# Redesigning a minibinder for an ABM domain-containing protein

Our target is an ABM domain-containing protein from the FCB group.

Target sequence: MAYLRTTVARWDMDLFSPEAEEIFRRIGTEGVQVFRRQPGFVRYRLMRADASTTVAVAEWESEALGLAGAQNFRAWLGESGIMDHLTLETRAGDLVAAS

Starting binder sequence: HHHFLSPRQQERYMRNMSENFAIARALARILRRKRRALRRQGGNSQAARQSRREIREAEEALASVLRSLEGYQRFLDLLQ

This is the structural model for those sequences.
């Protein structure tokens, strides 16, 4: 029933820098608030995979809600200026197995 | 706090707008599919009630995306 979106972001900065740490703090506060306001939001996890790459997974109750929620979060990334520093590639689908 | 956008920033903005239109089209396709499925079901069945809930959910999701895009009227014309 649940829907997952996995997003790889490639950044134009060192993700161990103070600038990146401030961005992660903003995502963890302001960004999380955006998710929590979206109907059907379940969970968000953001991973620093290396010095220029993050991987995020967002879980939603349905595909329709996940599509709308993803759009609203992308809108916040744009408004916050964070989108200026990265490019995104997304894979998404139904959650077919979990523990 | 958007000021002057660099060419790179403008390209990212245009790509993001293109993806937003793709999201709206995907939601419209989901709605079309679910409405078709409802027409094949009995009016008071459990399946019909579930389908109606899913349609309302997808309609609200699409409305949310269209409000975000500020091009609401254009997309409404496409969804008739």
């Amino acid at each position: 029933m649940a829907y997952l979106r996995t997003t790889v972001a490639r950044w134009d900065m060192d993700l161990f820098s103070p600038e990146a740490e401030e961005i992660f703090r903003r995502i963890g506060t302001e960004g999380v608030q955006v998710f929590r306001r979206q109907p059907g939001f379940v969970r968000y996890r953001l991973m620093r995979a290396d010095a220029s790459t993050t991987v995020a997974v967002a879980e939603w109750e349905s595909e329709a809600l996940g599509l709308a929620g993803a759009q609203n979060f992308r809108a916040w990334l744009g408004e916050s200026g964070i989108m200026d520093h990265l490019t995104l590639e997304t894979r998404a689908g139904d959650l077919v197995a979990a523990s | 706090h958007h000021h002057f956008l660099s060419p790179r920033q403008q390209e990212r903005y245009m790509r993001n707008m293109s993806e937003n239109f793709a999201i709206a089209r995907a939601l419209a396709r989901i709605l079309r599919r679910k409405r078709r499925a409802l027409r094949r079901q009995g009016g008071n069945s459990q399946a019909a009630r579930q389908s109606r809930r899913e349609i309302r959910e997808a309609e609200e999701a699409l409305a949310s995306v269209l409000r975000s895009l500020e091009g609401y009227q254009r997309f409404l014309d496409l969804l008739q």

Every structure and binding effect we discuss is a computed estimate that only experiments could confirm.

## 1. N16K, I23L and S68N

We begin with three binder mutations at once: N16K, I23L and S68N. N16 rests against the target's M83, I23 against its L67 and Q71, and S68 hydrogen-bonds to that same Q71.

Carrying all three, the binder is predicted to bind far worse than the parent sequence. It has no reliable placement on the target, so we cannot inspect new contacts or single out a mutation. We keep the starting sequence.

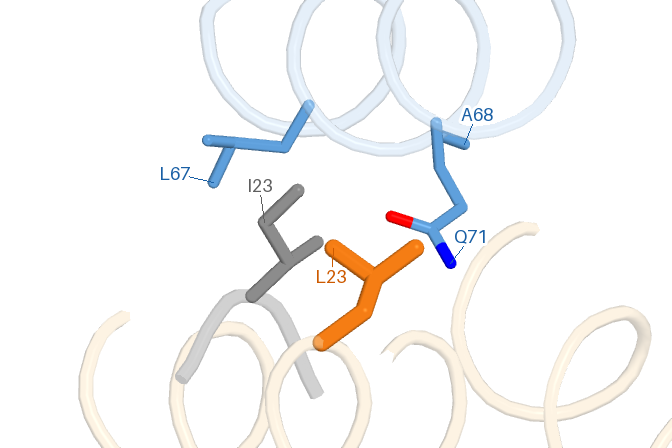
I23L near target L67, A68 and Q71, with the old side chain in gray, the new one in orange and target residues in blue. Dashes in these pictures mark polar contacts in a single prediction; the discussion ignores those that don't recur across predictions.

## 2. I23H

Now take I23H alone. The isoleucine, on the binder's first helix, lies against target L67 and Q71.

With I23H, predicted binding improves. The histidine touches target A70 and Q71 and forms a hydrogen bond to Q71. A ring that can both pack and hydrogen-bond plausibly suits this partly polar patch. I23H joins the parent sequence.

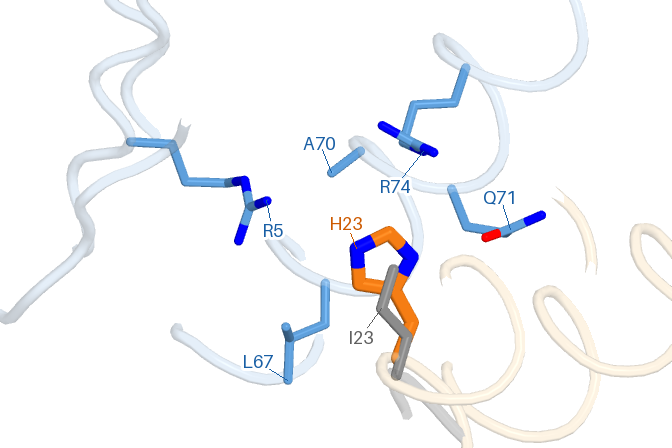
I23H among target L67, A70, Q71 and R74.

## 3. I30Y

Two turns along that helix, I30Y replaces an isoleucine that leans on target E63.

Under I30Y, the computed affinity drops. The tyrosine only grazes target E63 and A64, which suggests that its long aromatic side chain cannot settle where the compact isoleucine does. We keep I30.

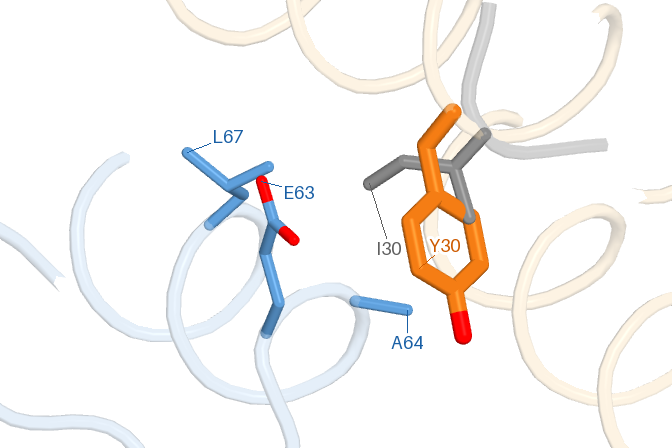
I30Y beside target E63, A64 and L67.

## 4. A26L

A26L enlarges a first-helix alanine that touches target L67.

This mutation seems to hurt predicted binding. The leucine still meets L67, but the binder's H23 loses contact with target A70. The extra bulk gains no new partner and probably disturbs the packing one turn away, so the alanine stays.

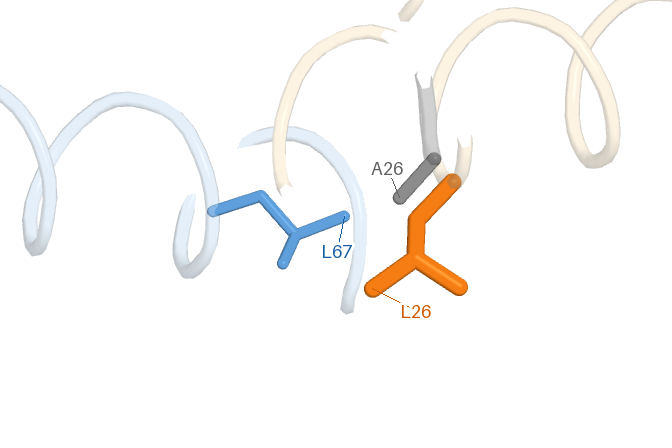
A26L next to target L67.

## 5. Y72F

On the binder's second helix, Y72F removes a hydroxyl group. The tyrosine hydrogen-bonds to the backbone of target R74 and rests on target A75.

The variant shows essentially unchanged binding in the prediction. The phenylalanine makes no lasting contact with the target, so the tyrosine's interactions apparently contribute little. The parent sequence keeps Y72.

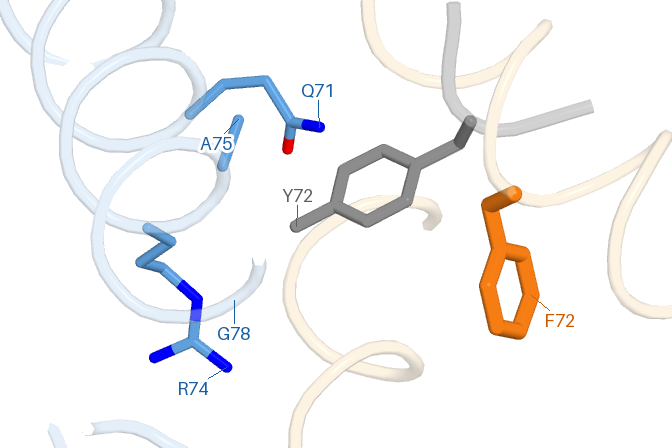
Y72F near target Q71, R74, A75 and G78.

## 6. A61Y

A61Y puts an aromatic ring on the second helix, where an alanine sits against target A64.

We expect this variant to be much less able to bind. No dependable bound arrangement emerges. A likely explanation is that the helix passes close enough to the target to admit a methyl group but not a ring. We keep A61.

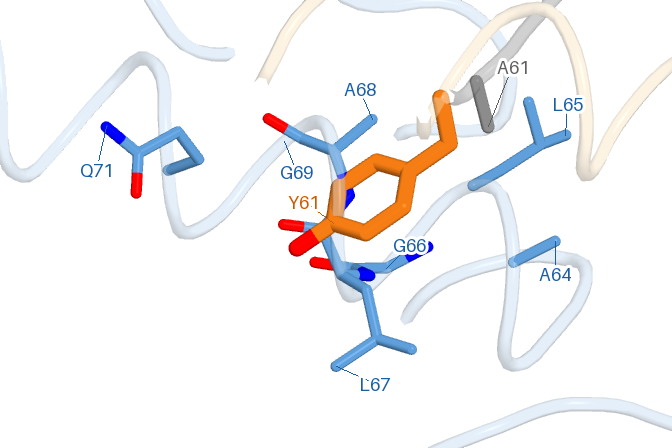
A61Y laid onto the parent's pose, with target A64, L65, L67 and A68.

## 7. H23L

Back on the first helix, H23L replaces the histidine that touches target A70 and hydrogen-bonds to target Q71.

Carrying H23L, the binder is predicted to bind far worse than the parent sequence, and its position on the target becomes uncertain. Losing the polar ring may matter, but isoleucine also lacks it and still gives a defined complex, so leucine's shape may be a problem too. The first variant also has leucine here. H23 stays.

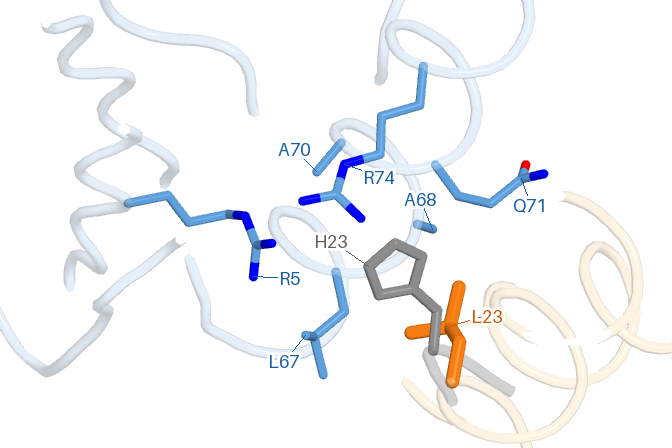
H23L among target L67, A70, Q71 and R74.

## 8. A61E

A61E brings a flexible, charged side chain to the binder alanine facing target A64.

With A61E, modelled binding weakens sharply, and we have no trustworthy complex to examine. Glutamate and tyrosine differ chemically, but both are much larger than alanine, so crowding is the simplest shared explanation. Burying a charge could add to the cost. Again we keep A61.

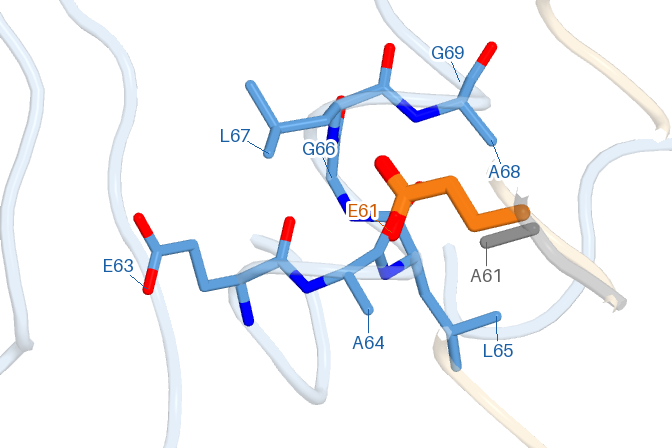
A61E laid onto the parent's pose, with target E63, A64, L65 and A68.

## 9. S68D

S68D places a negative charge on the second helix, where serine touches and hydrogen-bonds to target Q71.

Under S68D, the predicted affinity rises. The aspartate keeps the bond to Q71, and the binder shifts. Its R15 and N16 now meet target T87, and N16 hydrogen-bonds to the backbone of target L86. In exchange, the binder's N20 loses its packing against Q71, while H23 gives up its bond to Q71 and its contact with target A70.

A carboxylate may be a better acceptor for the glutamine's amide, though the gain could also come from the new contacts along the target's strand. We carry S68D forward.

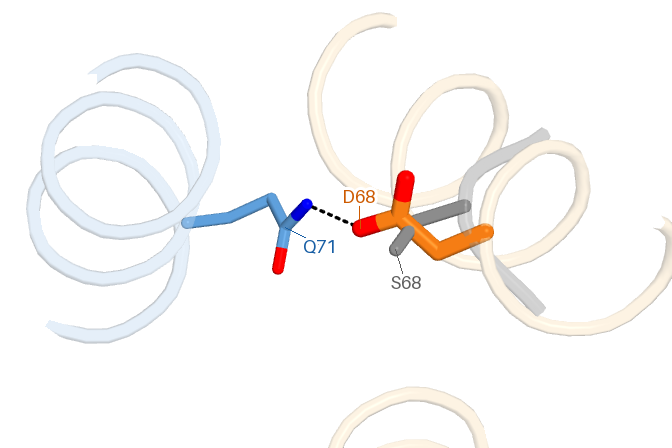
S68D and target Q71, with the old binder laid onto the new pose.

## 10. R15H

R15H shortens the first-helix arginine that now lies against target T87.

The mutation seems to hurt predicted binding badly. The histidine has no persistent target contact, and other losses follow: binder N16 leaves target T87, binder E19 loses a hydrogen bond to target T90, and binder E57 leaves target P39. Perhaps this small, polar ring cannot supply the packing that steadies the helix against the strand. We keep R15.

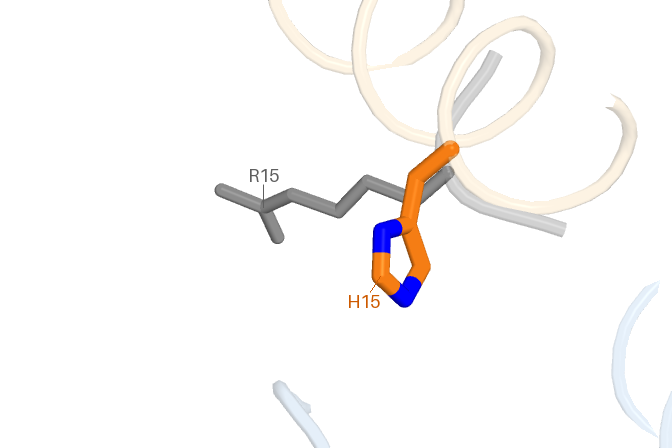
R15H, with the old binder laid onto the new pose and no target residue near enough to draw.

## 11. I30M

I30M exchanges one hydrophobic residue for another. In the current parent sequence, the isoleucine nestles against target A64 and L67.

The variant shows greatly reduced binding in the prediction, with no credible placement to tell us why. Taken with the tyrosine result, this hints that the site prefers a short, beta-branched side chain to a longer one. I30 stays.

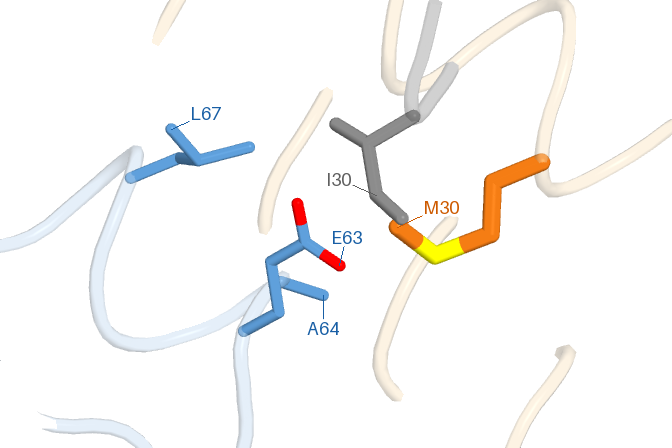
I30M beside target E63, A64 and L67.

## 12. N20Q

N20Q adds one methylene to a first-helix asparagine that only brushes target Q71 and R74.

We expect this variant to be better able to bind. The glutamine hydrogen-bonds to Q71 and lies against R74, so the extra length probably brings its amide within reach. Elsewhere, binder N16 meets target M83, binder E19 bonds to the backbone of target T90, and binder Y72 bonds to R74. N20Q enters the parent sequence.

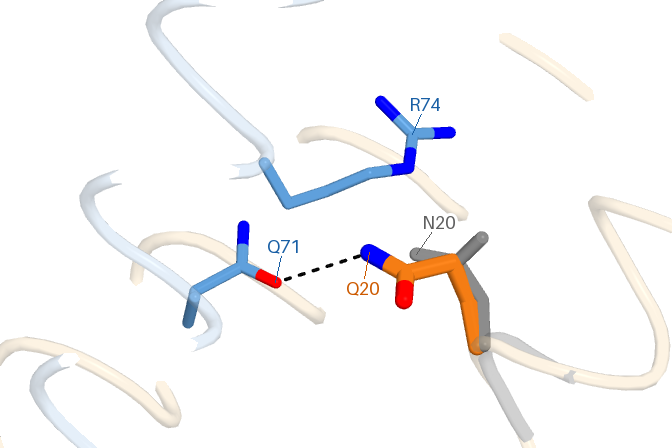
N20Q with target Q71 and R74.

## 13. R15F

R15F swaps the binder arginine resting on target T87 for an uncharged aromatic residue.

Carrying R15F, the binder is predicted to bind much like the parent sequence. The phenylalanine contacts target T87 and E89, suggesting that packing matters more here than positive charge. Binder E19 loses a hydrogen bond to target T90, as it does with R15H, so that loss alone is unlikely to explain the histidine result. We stay with R15.

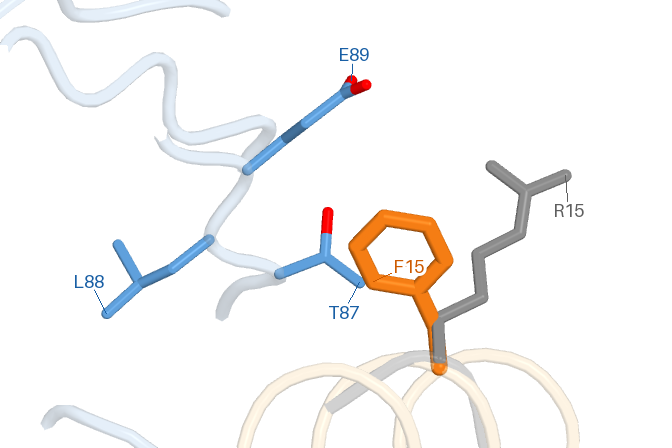
R15F alongside target T87, L88 and E89.

## 14. S64L

On the second helix, S64L replaces a serine that touches and hydrogen-bonds to target Q71.

With S64L, computed binding holds roughly steady. The leucine still contacts Q71, without the hydrogen bond. Either added nonpolar contact compensates, or the bond is worth little because Q71 has other partners. The serine remains.

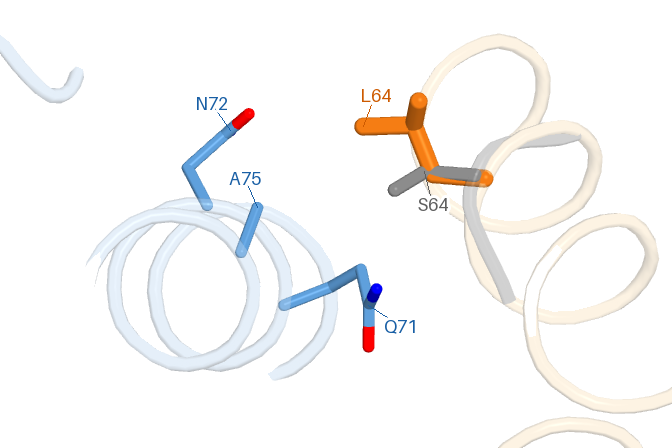
S64L near target Q71, N72 and A75.

## 15. I30V, E57L and G71E

Here I30V, E57L and G71E come together. On the first helix, I30 touches target E63, A64 and L67. On the second, E57 touches target P39 and L65, while G71 has no stable target contact.

Under these mutations, the predicted affinity moves upward. V30 keeps the isoleucine's partners, L57 keeps only P39, and E71 still does not engage the target. Binder E19 gains contact with target L88, and binder K34 with target A64. E19 loses its bond to the side chain of target T90 but keeps the backbone one, and binder Y72 loses its bond to target R74.

These contacts offer no clear explanation, and we cannot credit any single mutation. All three go forward.

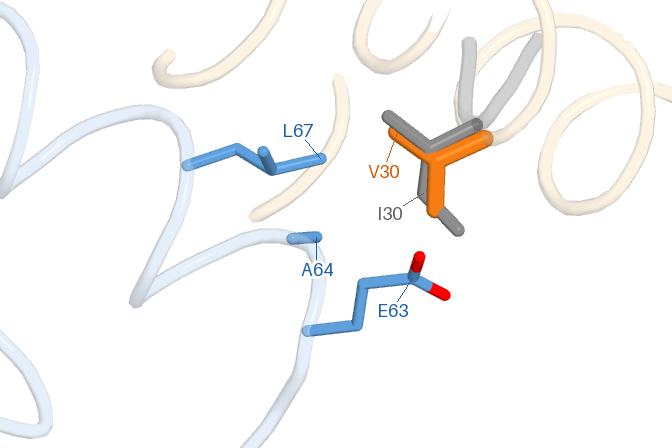
I30V beside target E63, A64 and L67.

## 16. A58Y

A58Y enlarges a second-helix alanine that just skims target A68.

The mutation seems to hurt predicted binding severely, leaving no reliable bound structure. This position is one turn from the binder's A61, and we can suspect a similar shortage of room. We keep A58.

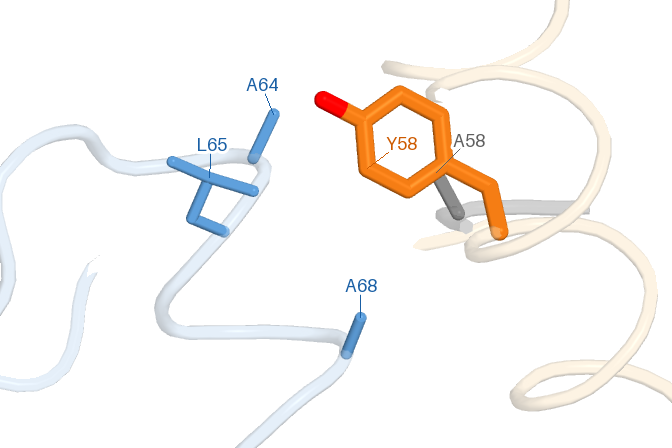
A58Y near target A64, L65 and A68.

## 17. E19I, A61R and D68G

Now consider E19I, A61R and D68G. E19 lies along target L88 and E89 and bonds to the backbone of target T90. A61 touches target A68 and Q71, and D68 hydrogen-bonds to that glutamine.

The variant shows far weaker predicted binding and cannot be placed with confidence. Arginine fits the pattern of crowding at binder position 61, but the other mutations remove hydrogen-bonding groups, and glycine may loosen the helix. We cannot separate these effects, and we adopt none of the three.

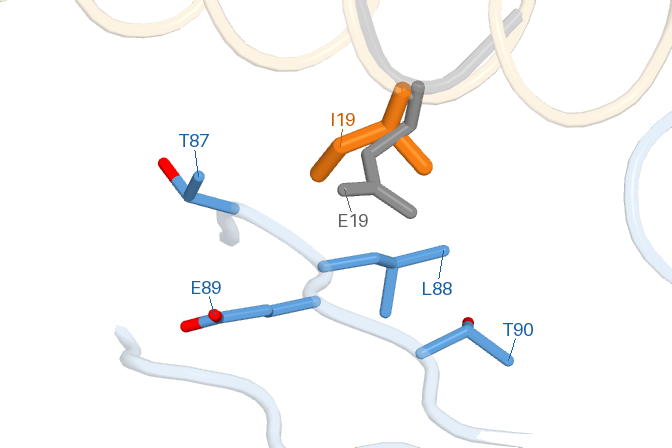
E19I laid onto the parent's pose, with target T87, L88, E89 and T90.

## The resulting design and its lessons

Our best design is variant 15, which carries N20Q, I23H, I30V, E57L, S68D and G71E and is predicted to bind far better than the starting binder.

Final sequence: HHHFLSPRQQERYMRNMSEQFAHARALARVLRRKRRALRRQGGNSQAARQSRREIRLAEEALASVLRDLEEYQRFLDLLQ

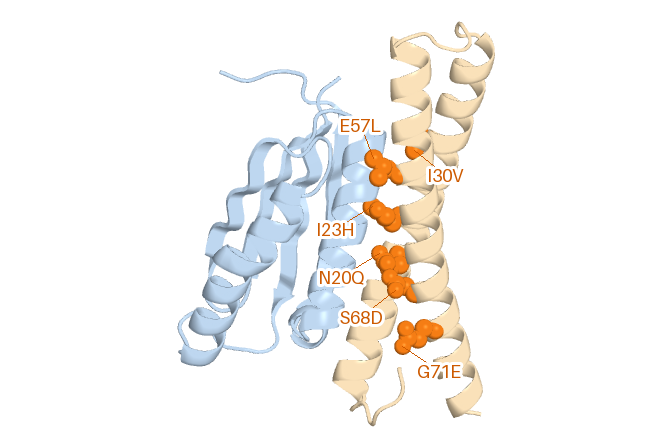
The whole final complex, with the target in pale blue, the binder in pale orange and side chains that differ from the start as orange spheres.

So what does this target want? Around its Q71, the predictions favor polar partners with suitable reach: glutamine at binder position 20 and aspartate at 68. They also favor histidine at binder position 23, which in the final complex touches target L67 and hydrogen-bonds to its backbone.

Along the target's strand from L86 to T90, the modelled binder uses N16 and E19 to bond to the backbone, though neither is mutated alone. Binder position 15 appears to need a side chain that packs against target T87, as arginine and phenylalanine do. By contrast, the hydrogen bonds from binder S64 and Y72 look dispensable.

Against the target's helix from E63 to A68, the predictions favor compact residues: alanine at binder positions 26, 58 and 61, and valine or isoleucine at 30. They argue against leucine at 23, histidine at 15, and longer or bulkier side chains at those four closely fitting positions.